# Designing a minibinder against an SRPBCC family protein

The starting design is a helical minibinder of 63 residues. Its helices 2 and 3 lie across the target, an SRPBCC family protein from Alphaproteobacteria, meeting around target N29 and L43, while its C-terminus reaches target R146. All structures and outcomes here come from computation, not from measurements of binding.

Target sequence: MKGAIMDVEVSVIIPFAAEKVWTLVGGFNLLPAISSGCVTSTLEDGGRVRVLTNKDGSILWERMLSFDDAARQLSYLITDSKGFSSAYDVGYIGTVKVCEKDKHTAIFLYKGDFEPTPGTTVEAARAAVNAFAQDCAKGIERVLQRLEKR

Starting binder: MSELLKEFKKAAEELKRALDSDDEGGIVELLAINKDFLRERPDDEDNKEFNKIQKELVEILAR

The predicted pose of the binder on its target:
Amino acid sequence: MKGAIMDVEVSVIIPFAAEKVWTLVGGFNLLPAISSGCVTSTLEDGGRVRVLTNKDGSILWERMLSFDDAARQLSYLITDSKGFSSAYDVGYIGTVKVCEKDKHTAIFLYKGDFEPTPGTTVEAARAAVNAFAQDCAKGIERVLQRLEKR
Amino acid sequence: MSELLKEFKKAAEELKRALDSDDEGGIVELLAINKDFLRERPDDEDNKEFNKIQKELVEILAR
Repeated sequence: MKGAIMDVEVSVIIPFAAEKVWTLVGGFNLLPAISSGCVTSTLEDGGRVRVLTNKDGSILWERMLSFDDAARQLSYLITDSKGFSSAYDVGYIGTVKVCEKDKHTAIFLYKGDFEPTPGTTVEAARAAVNAFAQDCAKGIERVLQRLEKR
Repeated sequence: MSELLKEFKKAAEELKRALDSDDEGGIVELLAINKDFLRERPDDEDNKEFNKIQKELVEILAR
């Protein structure tokens, strides 16, 4: 069987204005500030590639595929990996979008388009993308709450 | 591009000093400058300097 192609979408409400959320999330280099599993992000190729070092020792190379500031959307592709053991790997396309729900509330939309790694069930693949999106959403809220305080 | 890097460095220094204050305006400005800098496709020298500065800043934001 051809590997199944998955499209997993996650939506999380964040109690901050969409523009505040987007100025954080739209910073391609800032993933370590919002993802608990990511330790560092080093930029290459004029900022088009982020090289991520994760807590488990794995490394990911992710190339920005698109950036639309007006639509508050970006997408990226995992182009290379080292030691990365996950429901997905090279070829994964992540898409981030921030929508306004109201004046003080945003919707964080995350989508993963990928072929699951061998032996990964559909359920495990969906759970992995959801866990990443939920973790990032918590990080976004934590950063924005801390930056607003005293 | 060198101008944006100077603005980023200045804003990052201000954020470091203002961590115990409620300067939401300064924080939003820093994040916007960061986003703008990355969109402008910095040259190799600016990218190297940016990587030096942003690593510390990301760590501060993650606290």

Each trial mutates the parent, meaning the best design so far. Residues belong to the binder unless marked as the target's.

## Trial 1

R39 in helix 2 rests on target F67 and forms a salt bridge with target D69. In helix 3, Q54 hydrogen-bonds to target N29 and S41, and L61 touches target A33 and L147. What does R39N/Q54W/L61I do?

Prediction: It is very harmful, leaving no reliable binding pose. Tryptophan may be too bulky for the polar site at 54, though any of the mutations could be responsible.

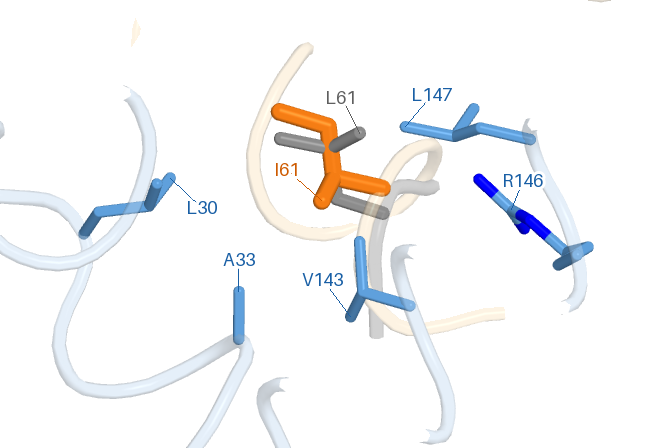
L61I near target A33, V143 and L147, with the old side chain gray, the new one orange and target residues blue. Throughout, dashed lines are the polar contacts of just the one model drawn; a bond that most other predictions lack is treated as absent in the text.

## Trial 2

Loop residue D22 touches target K149, N34 in helix 2 hydrogen-bonds to target N29, and A62 in helix 3 grazes target P32, A33 and R146. How does D22E/N34K/A62I fare?

Prediction: It underperforms badly in silico and cannot be placed with confidence. One possibility is that the long lysine cannot reproduce asparagine's short-range hydrogen bond.

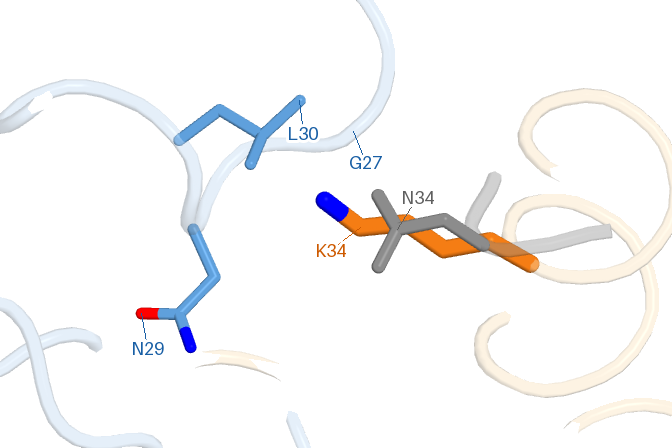
N34K beside target G27, N29 and L30.

## Trial 3

Loop residue R41 lies against the like-charged target R48. N51 in helix 3 touches target T42 and hydrogen-bonds to the target L43 backbone, while A62 makes only glancing contact. What follows from R41W/N51G/A62R?

Prediction: The set is harmful. W41 contacts target G46 and R48, and R62 bonds to the backbone of target P32, C38 and V39. However, G51 loses its hold, and N47 no longer bonds to target L43. Losing these strand contacts may outweigh the gains.

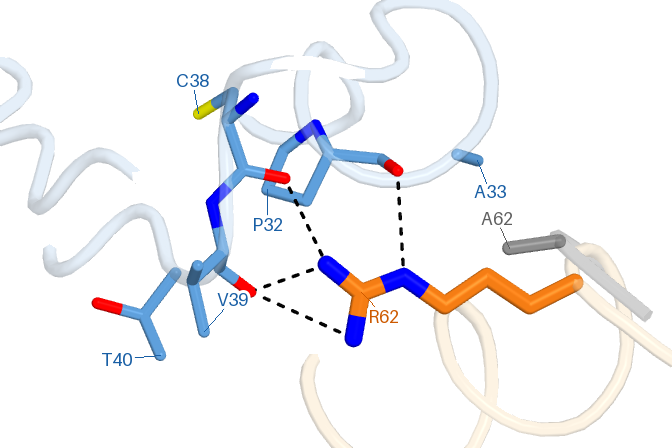
A62R with target P32, C38 and V39.

## Trial 4

A18 in helix 1 has no lasting contact with the target. Does A18G matter?

Prediction: This mutation is harmful, and the pose becomes uncertain. Contacts do not explain this, but glycine's flexibility may destabilize the helix.

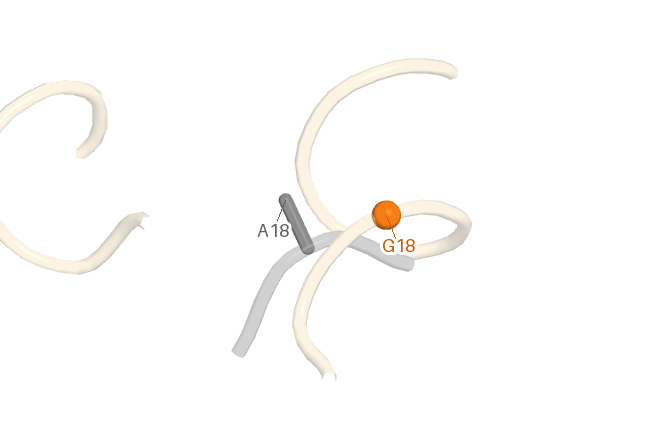
A18G overlaid on the parent's pose, with no target residue close enough to draw.

## Trial 5

In helix 2, I27 leans on target L147 and L31 on target T23 and L24. N51 holds the target strand at T42 and L43. What is the effect of I27W/L31M/N51T?

Prediction: The variant falls far below the parent in silico, with no dependable pose. Tryptophan could crowd the target's helices, and threonine may not reach the strand.

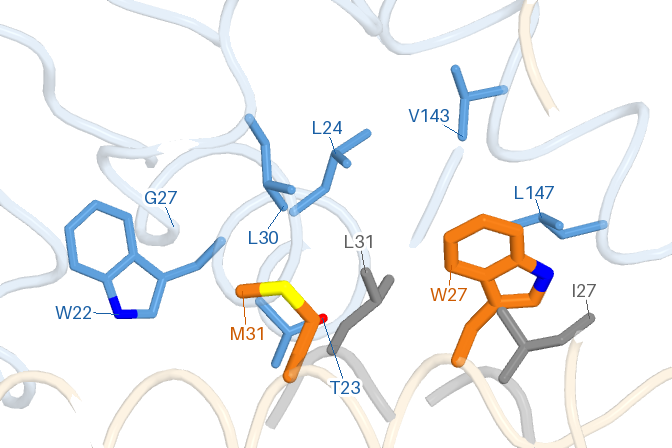
I27W/L31M overlaid on the parent's pose, near target T23, L24 and L147.

## Trial 6

D20 in helix 1 makes no steady target contact. What happens when D20K reverses its charge?

Prediction: The reversal is harmful to this parent, and no convincing pose emerges. No direct contact accounts for the result.

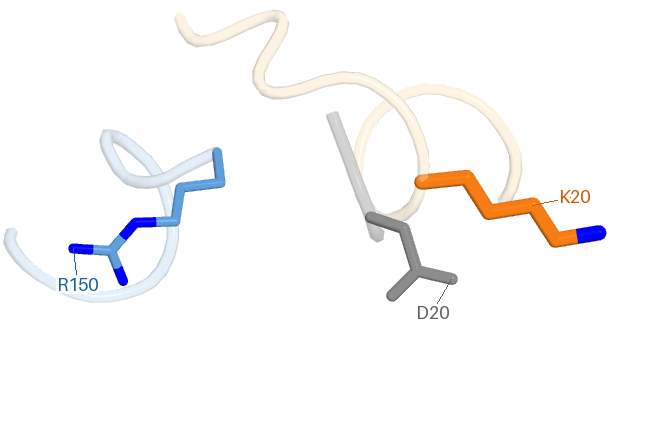
D20K overlaid on the parent's pose, near target R150.

## Trial 7

N51 bonds to the target L43 backbone, L61 touches target A33 and L147, and the terminal R63 bonds through its backbone to target R146. How does N51Q/L61Q/R63E compare?

Prediction: It is strongly harmful, and its placement is unresolved. Glutamine may be too long at 51 or too polar for the hydrophobic surface at 61.

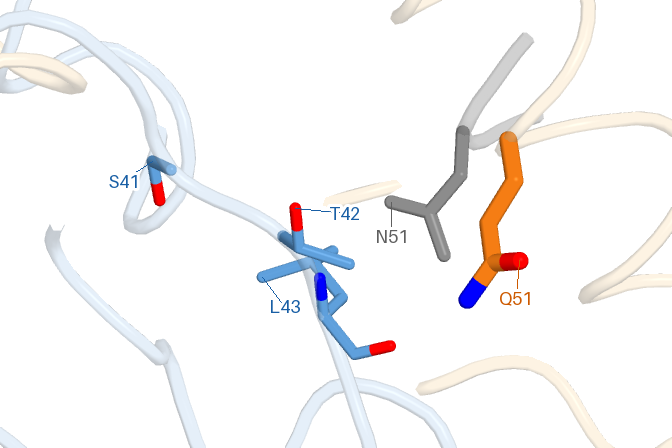
N51Q overlaid on the parent's pose, beside target S41, T42 and L43.

## Trial 8

L38 in helix 2 nestles against target G27, F28, N29 and L43, and R39 meets target F67 and D69. K55 in helix 3 has no stable contact. What does L38M/R39Q/K55H bring?

Prediction: It outperforms the parent in silico, and all three mutations carry forward. M38 keeps leucine's contacts and adds a backbone hydrogen bond to target R48. Q39 retains target F67 without the salt bridge. H55 hydrogen-bonds to target T42 and the target S41 backbone, so a firmer grip on the strand may contribute.

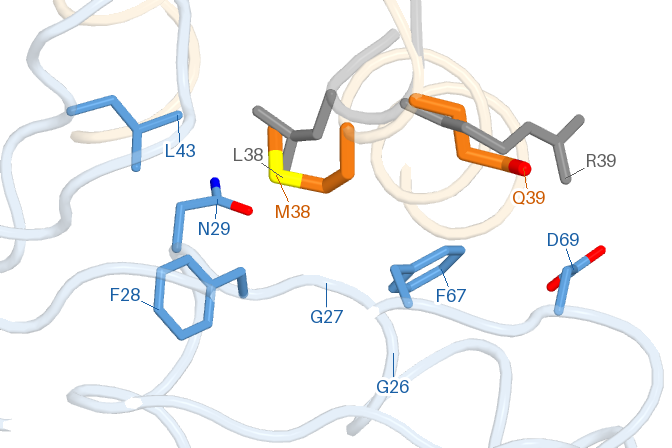
L38M/R39Q with target F28, N29, L43, F67 and D69.

## Trial 9

In this parent, L31 only brushes target T23, L24, L30 and L147. What does L31M alone do?

Prediction: It is harmful. M31 sits more closely against target T23, L24 and L147, but M38 loses target G27. The longer side chain may shift helix 2, trading one contact for another.

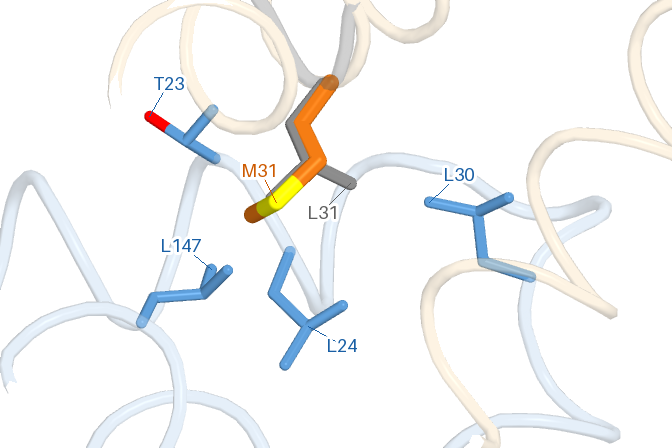
L31M among target T23, L24, L30 and L147.

## Trial 10

Loop residue E24 touches target L147, N51 holds target T42 and L43, and L61 rests on target L30 and A33. How does E24V/N51Q/L61D perform?

Prediction: It underperforms severely in silico, without a trustworthy pose. Placing aspartate's charge against a hydrophobic patch is a plausible cause, although it is not tested alone.

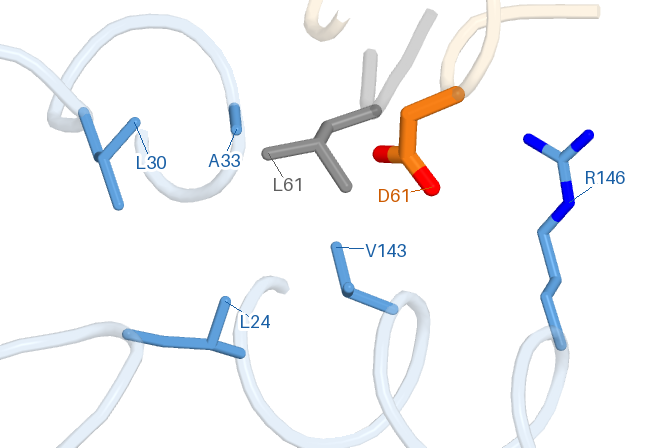
L61D near target L30, A33, V143 and R146.

## Trial 11

With E24 on target L147, N51 on the target strand and A62 skimming target P32, A33 and R142, what comes of E24D/N51W/A62F?

Prediction: The combination is very harmful, and no clear binding mode remains. Tryptophan at 51 removes the amide that bonds to target L43, and either aromatic ring might cause crowding.

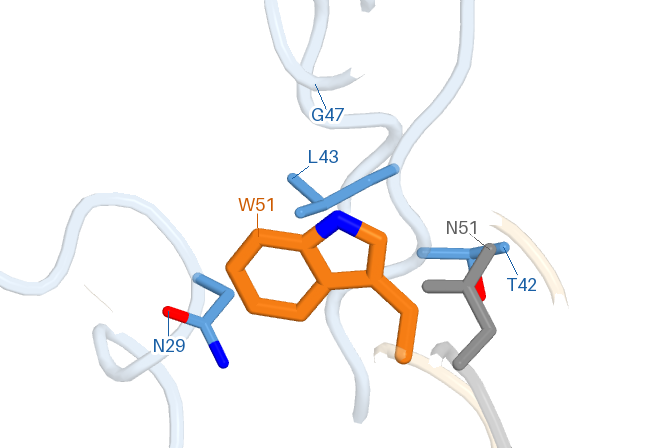
N51W overlaid on the parent's pose, near target N29, T42 and L43.

## Trial 12

D20 still has no steady target contact in the parent carrying M38, Q39 and H55. What does D20K do here?

Prediction: It is helpful and joins the parent. K20 makes no steady contact either, though M38 now reaches target F67. The contacts do not explain the contrast with trial 6, which suggests that this mutation's effect depends on its background.

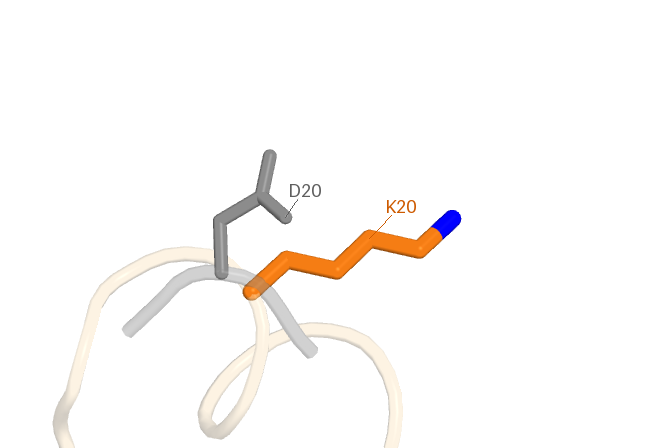
D20K, with no target residue close enough to draw.

## Trial 13

K35 in helix 2 lies along target W22, T23 and G26 and pairs with target D69. In helix 3, F50 covers target N29 and L43, and Q54 bonds to target N29 and S41. What about K35N/F50E/Q54H?

Prediction: A large drop follows in silico, and the pose is no longer credible. Removing both a salt bridge and an aromatic contact probably costs too much.

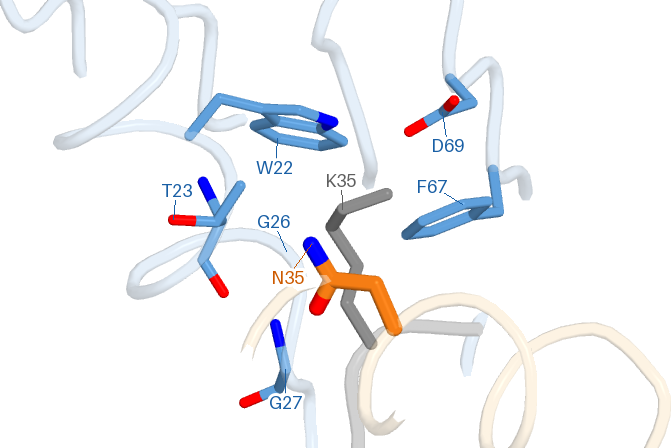
K35N near target W22, T23, G26 and D69.

## Trial 14

D22 now has no steady contact, A32 in helix 2 grazes target T23, and loop residue P42 touches target G46. How does D22K/A32K/P42V turn out?

Prediction: It is harmless but no better, so the parent stays. K22 remains free, K32 meets target T23, and V42 forms a backbone hydrogen bond with target G46. R41 pairs with target D45, and E40 and N47 also gain hydrogen bonds. Extra contacts need not bring a net gain.

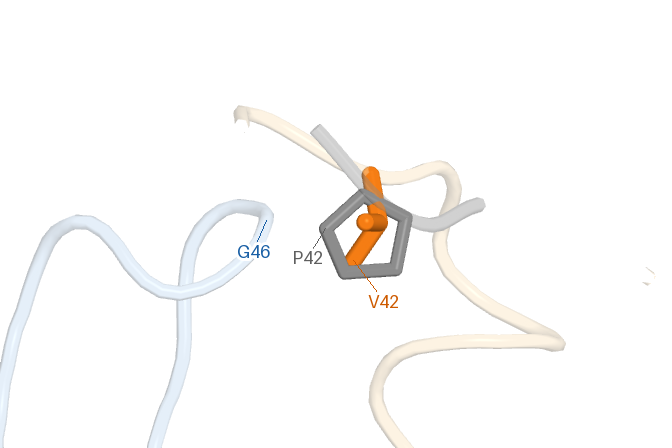
P42V beside target G46.

## Trial 15

I27 touches target L147, P42 touches target G46, and Q54 bonds to target N29 and the target S41 backbone. What results from I27L/P42L/Q54S?

Prediction: The set is helpful and becomes the parent. L27 keeps target L147, and S54 keeps only the bond to target N29. L42, with the backbone NH that proline lacks, bonds to target G46, and R41 pairs with target D45. D36 is no longer close to the like-charged target D69, although L31 loses target L24 and M38 loses target R48. Similar loop bonds appear in trial 14 without a gain, so they may not be the whole explanation.

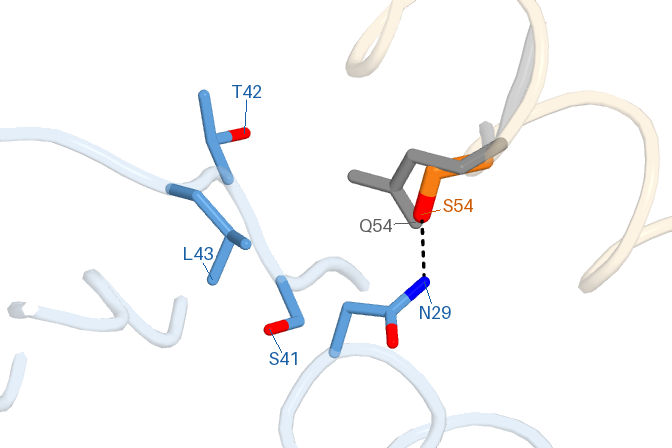
Q54S with target N29, S41, T42 and L43.

## Trial 16

L27 rests on target L147, A32 brushes target T23, and L57 in helix 3 contacts target L30. What does L27V/A32I/L57I change?

Prediction: It is markedly harmful. V27 and I32 keep similar contacts, but I57 scarcely reaches target L30. L61 loses target L30 too, and E24 loses a salt bridge to target R146. These β-branched residues may suit the helices poorly and loosen the packing.

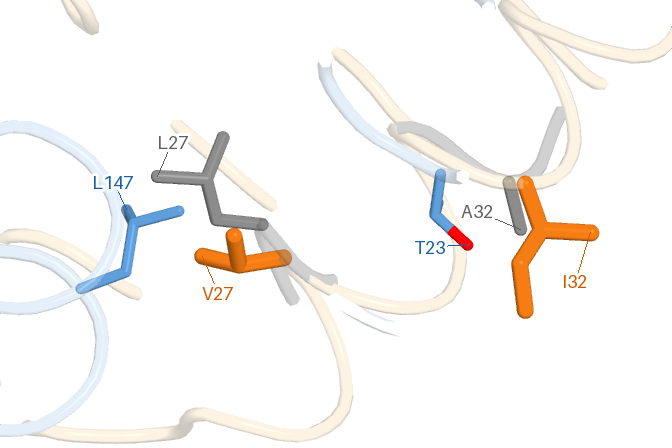
L27V/A32I near target T23 and L147.

## Trial 17

In the loops, E24 forms a salt bridge with target R146, G25 grazes target R150, and L42 bonds to target G46. How does E24K/G25F/L42V do?

Prediction: This variant underperforms in silico. K24 gives up the salt bridge and only skims target R150, F25 finds no partner, and D36 again approaches target D69. V42 keeps the backbone bond, so the charge reversal beside target arginines is a likelier cause.

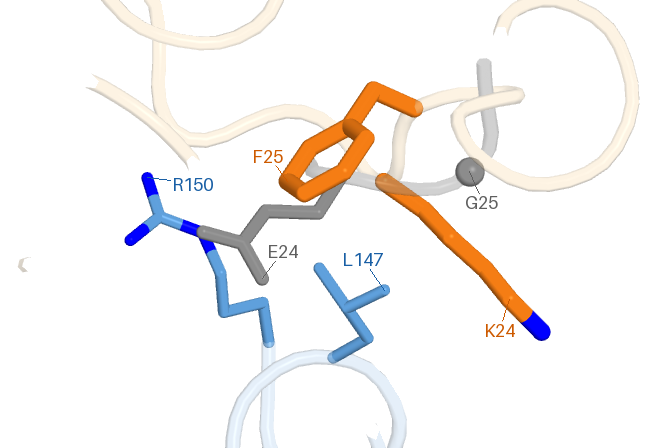
E24K/G25F near target L147 and R150, with the parent overlaid on the new pose.

## Trial 18

F50 covers target N29 and L43, and L61 contacts target L30 and A33. Both I60 and L61 bond through their backbones to target R146. What is the outcome of F50W/I60E/L61T?

Prediction: It is highly harmful. The bonds to target R146 persist, but W50 trades target N29 for G47, and T61 trades target L30 for V143. Despite gains at E24, M38 and N47, N34 loses target L30 and H55 no longer presses on target T42. Poorer coverage of target N29 and L30 may be the cost.

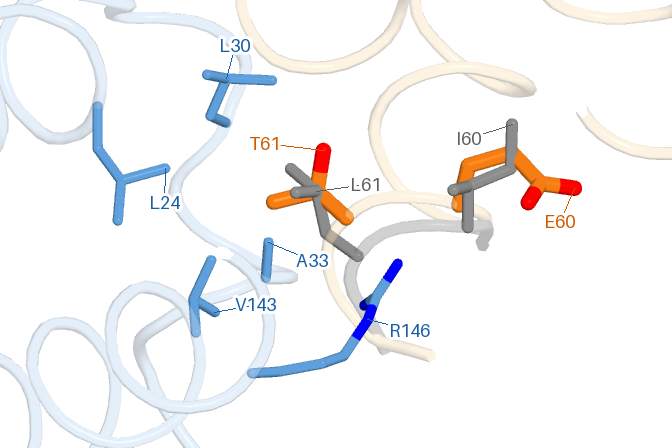
I60E/L61T near target L30, A33, V143 and R146.

## What this target wants from a binder

The best design comes from trial 15 and carries D20K/I27L/L38M/R39Q/P42L/Q54S/K55H. It far outperforms the start in silico, with a confidently modelled interface.

Final binder: MSELLKEFKKAAEELKRALKSDDEGGLVELLAINKDFMQERLDDEDNKEFNKISHELVEILAR

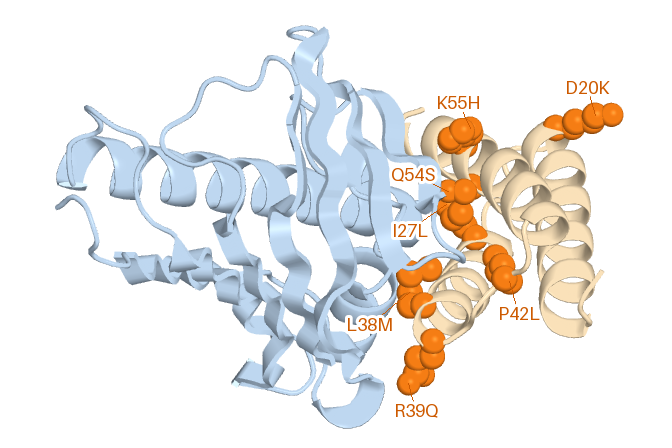
The final complex, with the target pale blue, the binder pale orange and side chains that differ from the start as orange spheres.

The predictions favor hydrophobic side chains at the core: M38 against target F28, M64 and F67, F50 over target N29 and L43, and L57, V58 and L61 around target L30. L27 covers target L147.

Polar groups complete the modelled interface. N34 and S54 bond to target N29, while N47, N51 and H55 hold the target strand from S41 to L43. A non-proline residue at 42 can bond to target G46. At the edges, E24, K35 and R41 pair with target R146, D69 and D45, respectively.

The predictions disfavor glycine at 18 and methionine at 31, each tested alone. Sets that replace N51, F50 or L61, remove the charge at 35, reverse it at 24, or add several β-branched residues to the helices also fare poorly, though individual blame remains uncertain.